Substitutions in an antibody Fv against a viral glutaredoxin

The target was a viral glutaredoxin: MKIEIYGIPEELFKCPGCIAAVDFCKSYSFDYEFIPVLIKDESPIGFRYDIERIDECKTRANKDTRPRQYPQIFVDDKWIGGYQTFKEKYEAGEL

The starting Fv, numbered sequentially along each chain, was: VH: QVQLVQSGAEVKKPGSSVKVSCKASGGSDAIIAISWVRQAPGQGLEYLGYIIPFIDLTRYNQKFKGRVTITADKSTSTAYMELSSLRSEDTAVYYCARSEYTDDYDSPFGYWGQGTMVTVSS VL: DVVMTQSPLSLPVTLGQPASISCRSSQSLLYKDGNYMLYWFQQRPGQSPRRLIYKASNRSSGVPDRFSGSGSGTDFTLKISRVEAEDVGVYYCMQYLRFPPTFGQGTKLEIK

All structures were modeled, and the effects on binding estimated from them have not been tested experimentally.

1. Heavy-chain R59F with light-chain L97K and R98Y was predicted to be deleterious. Neither this candidate nor the starting Fv could be placed reliably on the target, so contacts offered no explanation. The starting Fv remained the incumbent.

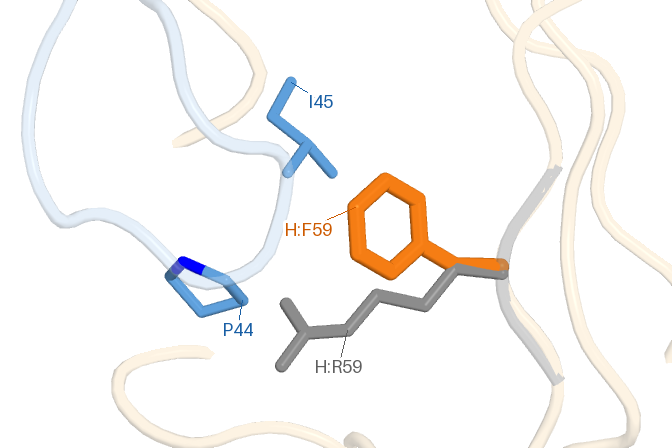
Heavy-chain R59F is shown near target P44 and I45, with the old binder laid onto the new pose (old side chain gray, new orange, target blue). These views use one predicted model apiece and draw its polar contacts as dashes; the description keeps to bonds found in a majority of the models.

2. Heavy-chain D29Y with light-chain F99Y was predicted to be neutral. The binding mode stayed uncertain, and neither substitution was kept.

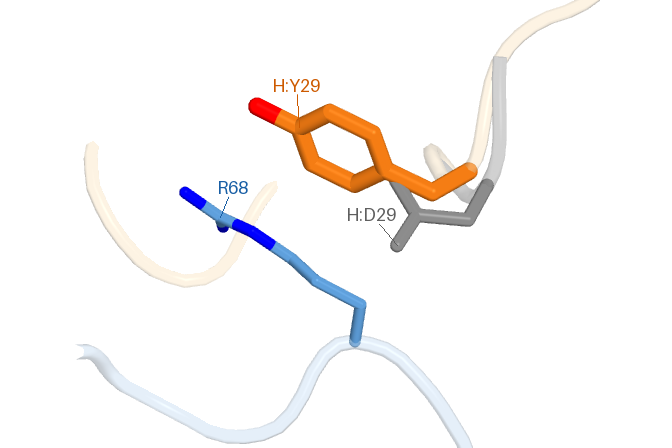
Heavy-chain D29Y is shown near target R68, with the old binder superposed.

3. Heavy-chain D103N left predicted affinity essentially unchanged and was set aside. Removing the charge while keeping a polar side chain did not settle the pose.

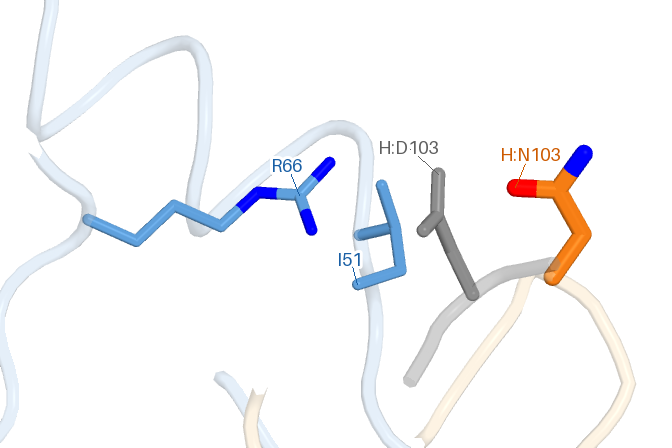
Heavy-chain D103N is shown with target I51 and R66.

4. Heavy-chain D103P brought a large predicted gain and became the incumbent. A defined pose emerged, in which the proline lay against target Y49, I54, R66 and R68, its backbone hydrogen bonding to R66. Since asparagine had made little difference, nonpolar packing, perhaps aided by a stiffer CDR-H3, probably mattered more than charge removal.

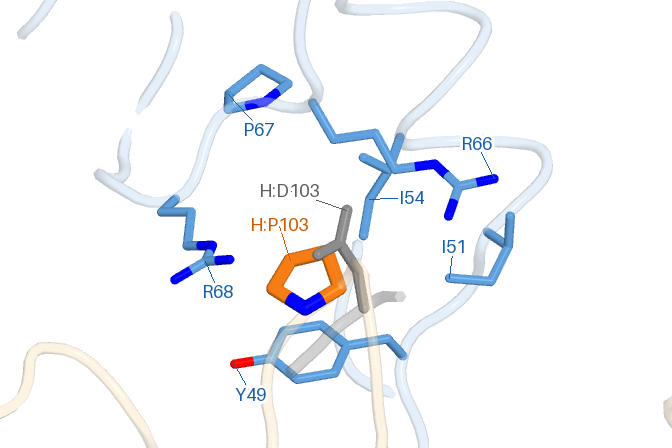
Heavy-chain D103P is shown among target Y49, I54, R66 and R68, with the old binder superposed.

5. Heavy-chain I31R with light-chain R98Q and F99R was expected to reduce affinity sharply, and the pose became uncertain again. In the incumbent, heavy-chain I31 had contacted target F13, L38, F47 and Y49, while light-chain F99 rested on target P44 and R98 was peripheral. Arginine plausibly suited those nonpolar surfaces poorly.

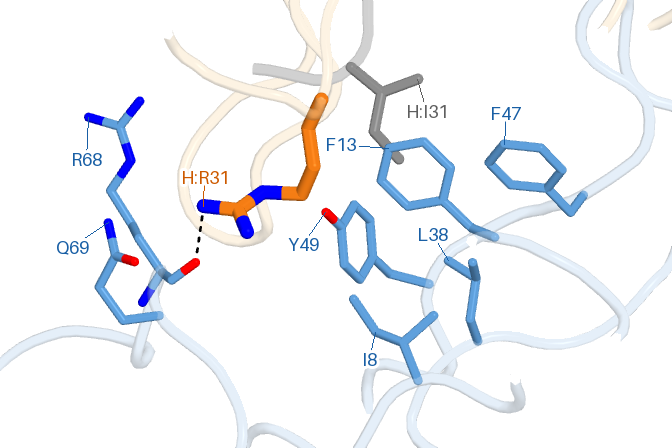
Heavy-chain I31R is shown among target F13, L38, F47 and Y49.

6. Heavy-chain I31F and P103V with light-chain K32W matched the incumbent in silico and were not retained. The phenylalanine kept the aromatic contacts but lost target L38, and the tryptophan traded a salt bridge to target D41 for packing against R48. The valine still met target Y49, I54 and R66 without the backbone hydrogen bond, suggesting that proline itself was not essential.

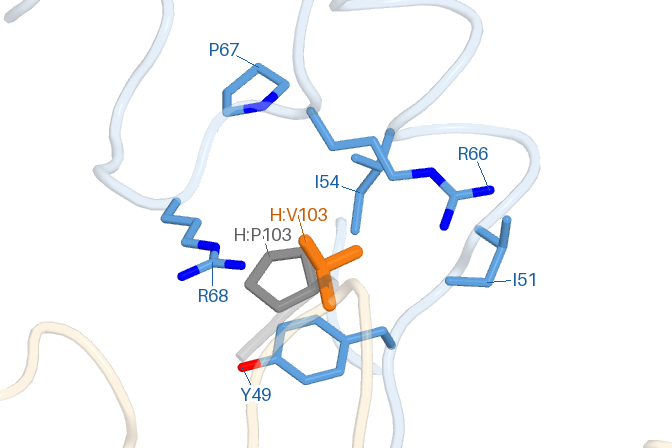
Heavy-chain P103V is shown with target Y49, I54 and R66.

7. Heavy-chain T102D with light-chain K32Y and F99V was predicted to be neutral, leaving the incumbent in place. The aspartate formed a salt bridge with target R68, the tyrosine exchanged D41 for R48, and the valine preserved contact with P44. Heavy-chain I31 meanwhile lost target L38 and Y49, possibly offsetting any benefit.

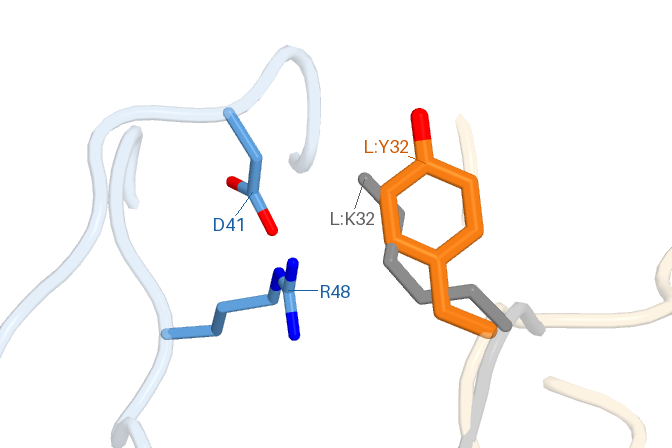
Light-chain K32Y is shown with target D41 and R48.

8. The candidate carrying heavy-chain I31V, Y50I and Y101W greatly underperformed in silico. The valine nearly lost touch with the target's aromatic patch. The isoleucine, lacking a hydroxyl, gave up the hydrogen bond to the target P44 backbone and only grazed I45, against which the tryptophan still packed. The first two substitutions seemed the likelier causes, though neither was isolated.

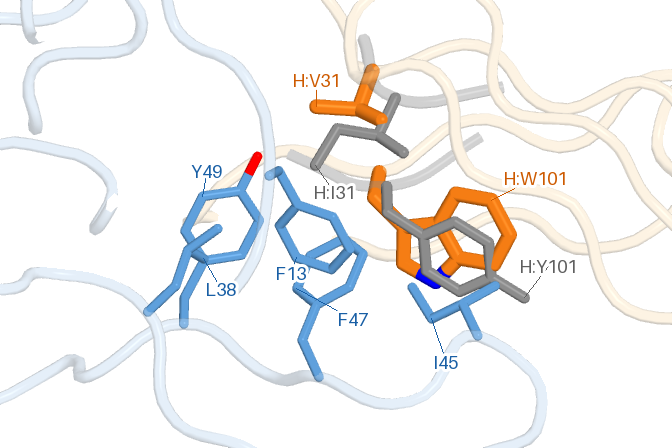
Heavy-chain I31V and Y101W are shown with target I45, F47 and Y49.

9. Heavy-chain I55Y with light-chain K32F was predicted to strengthen binding, and both were carried forward. In CDR-H2, the larger tyrosine reached target K14 as well as F13. In CDR-L1, phenylalanine sacrificed the salt bridge to target D41 but replaced a likely repulsion from R48 with packing. Other aromatics there had done the same in neutral candidates, so the credit remained uncertain. Elsewhere, heavy-chain Y50 and I52 gained contacts with target I45, while heavy-chain I31 kept only target F47.

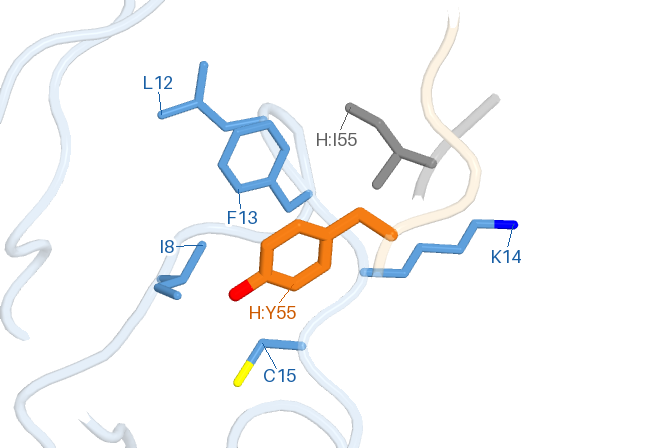
Heavy-chain I55Y is shown with target F13 and K14.

10. For heavy-chain F54R, no appreciable change in affinity was predicted, and the incumbent stood. Neither side chain engaged the target consistently, which probably explained the tolerance at this CDR-H2 position.

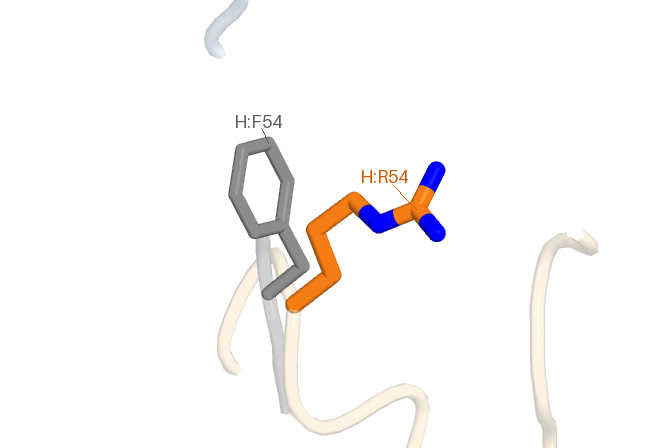
Heavy-chain F54R is shown with no target residue close enough to draw.

11. Combining heavy-chain L57Y and T102W produced a large predicted loss. The tyrosine stayed on target F13, and the tryptophan reached beyond R68 to R66 and Y49, hydrogen bonding to the latter. However, the pose shifted, separating heavy-chain I31, I52 and Y55 from target F47, I45 and K14, respectively. The added bulk may have displaced the surrounding interface.

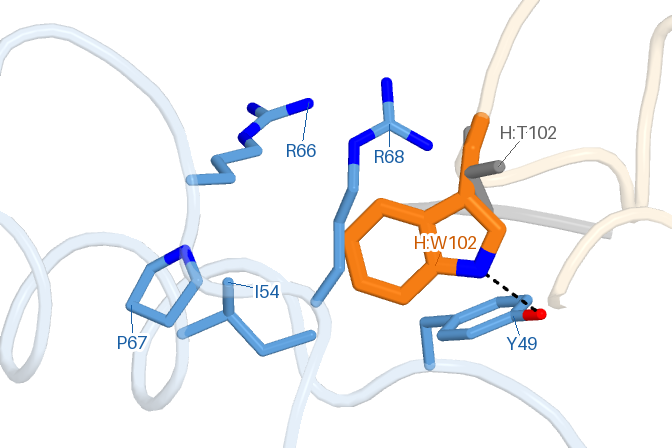
Heavy-chain T102W is shown with target Y49, R66 and R68.

12. Heavy-chain I31L and I52P were together predicted to weaken binding. Leucine extended from target F47 to F13, L38 and Y49, but proline lost the isoleucine's hold on target F13 and I45. Heavy-chain L57 and Y101 also lost packing, and these losses apparently outweighed the broader CDR-H1 contact.

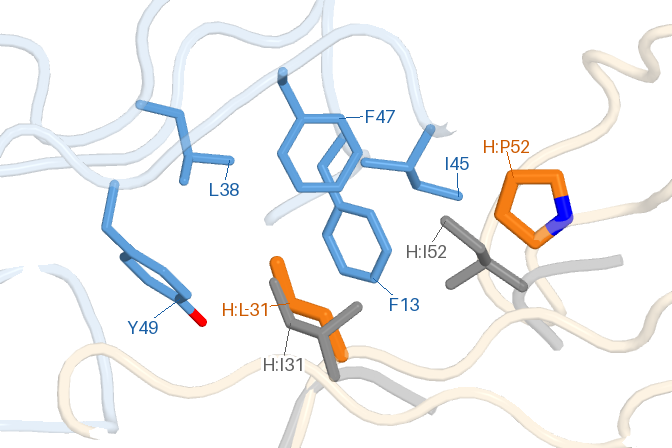
Heavy-chain I31L and I52P are shown with target F13, L38, I45, F47 and Y49.

13. Heavy-chain Y55F, L57K and Y105W were expected to enhance affinity, and this candidate became the incumbent. Phenylalanine kept target F13 and exchanged K14 for I8, plausibly a better hydrophobic match. Lysine maintained packing against target F13, while tryptophan, like its predecessor, only brushed R68. Light-chain Y31 also gained packing against target D41. No individual contribution could be separated.

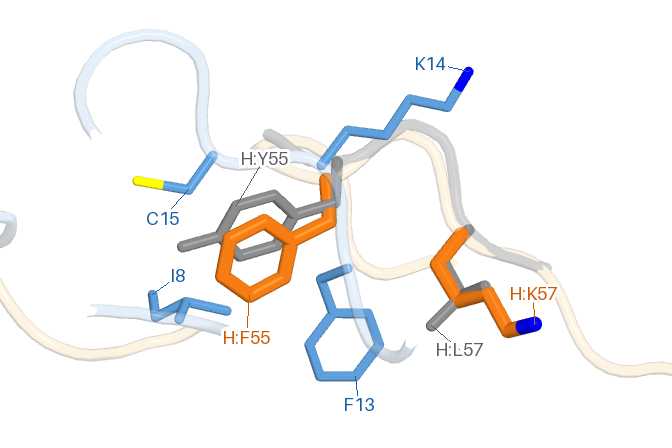
Heavy-chain Y55F and L57K are shown with target I8, F13 and K14.

14. Heavy-chain I31L and F109L with light-chain Y31R were predicted to be strongly deleterious. The arginine turned a hydrogen bond to target D41 into a salt bridge, but the Fv shifted. Heavy-chain residue 31 moved from target F47 to Y49 and Y70, heavy-chain D29 lost target R68, and heavy-chain Y50 lost its bond to the target I45 backbone. Heavy-chain residue 109 made no stable contact in either form, so any effect was presumably indirect.

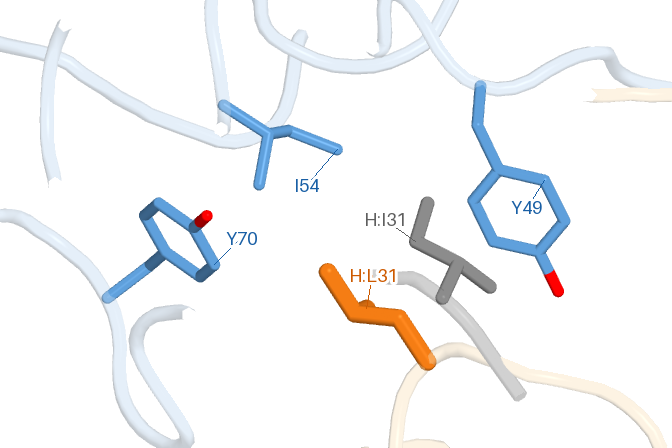
Heavy-chain I31L is shown near target Y49, I54 and Y70, with the old binder superposed.

15. Light-chain L97R was on a par with the incumbent in silico and was not adopted. A marginal CDR-L3 contact became a salt bridge with target E42, perhaps worth little more than the cost of stripping water from the charges.

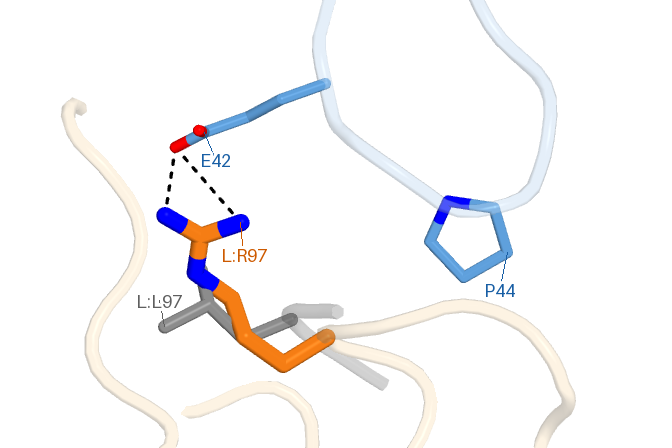
Light-chain L97R is shown with target E42 and P44.

16. Heavy-chain T102Q with light-chain R98W was predicted to weaken binding greatly. The glutamine added a hydrogen bond to target R68, and the tryptophan remained peripheral near P44. Heavy-chain D104, however, lost its salt bridge to target R68, suggesting that the new bond displaced a more valuable one, although the tryptophan could not be ruled out.

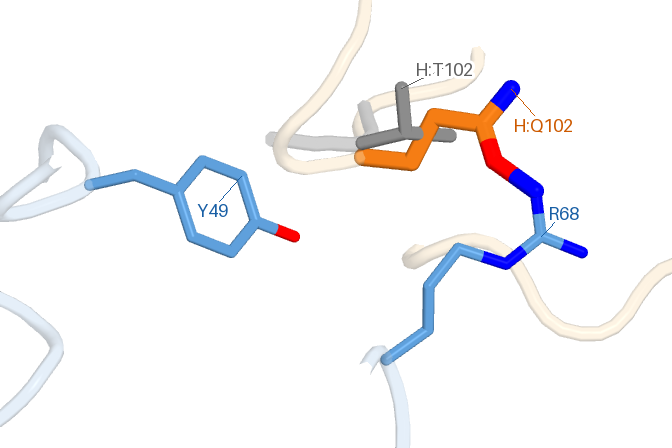
Heavy-chain T102Q is shown with target Y49 and R68.

Candidate 13 was the best overall and far outperformed the starting Fv in silico, with a confidently modeled interface. Relative to the start, it carried heavy-chain I55F, L57K, D103P and Y105W and light-chain K32F: VH: QVQLVQSGAEVKKPGSSVKVSCKASGGSDAIIAISWVRQAPGQGLEYLGYIIPFFDKTRYNQKFKGRVTITADKSTSTAYMELSSLRSEDTAVYYCARSEYTPDWDSPFGYWGQGTMVTVSS VL: DVVMTQSPLSLPVTLGQPASISCRSSQSLLYFDGNYMLYWFQQRPGQSPRRLIYKASNRSSGVPDRFSGSGSGTDFTLKISRVEAEDVGVYYCMQYLRFPPTFGQGTKLEIK

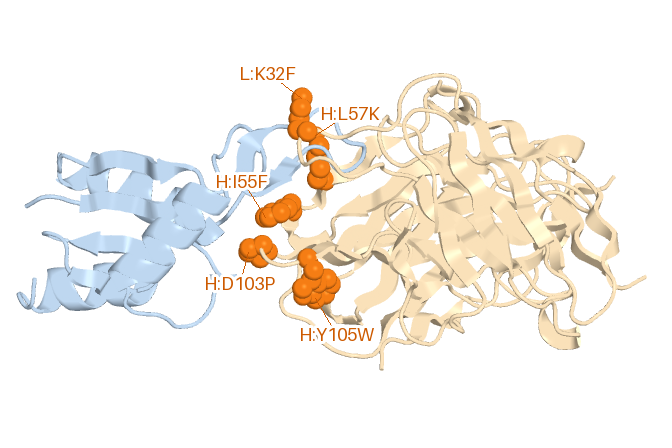
The final complex is shown with the target pale blue, the binder pale orange and the substituted side chains as orange spheres.

The predictions most clearly favored a compact nonpolar residue at heavy-chain 103, against target Y49, I54 and R66. Around it, they favored a small heavy-chain residue 102 and the acidic heavy-chain D29 and D104, facing the basic patch of target R66 and R68. Target I8, F13, I45 and F47 were best covered by aliphatic and aromatic side chains, namely heavy-chain I31, I52, F55 and Y101. Heavy-chain Y50 and R59 supplied hydrogen bonds to the backbone of the target's S43–I45 loop. Light-chain Y31 bonded to target D41, light-chain Y96 and F99 covered target P44, and an aromatic was accommodated at light-chain 32.

The models disfavored aspartate or asparagine at heavy-chain 103. With less certainty, because the substitutions came in combination, they also disfavored charge at heavy-chain 31, loss of heavy-chain Y50 or I52, and bulk at heavy-chain 102. New hydrogen bonds or salt bridges did not ensure a predicted gain, particularly when established contacts were disturbed.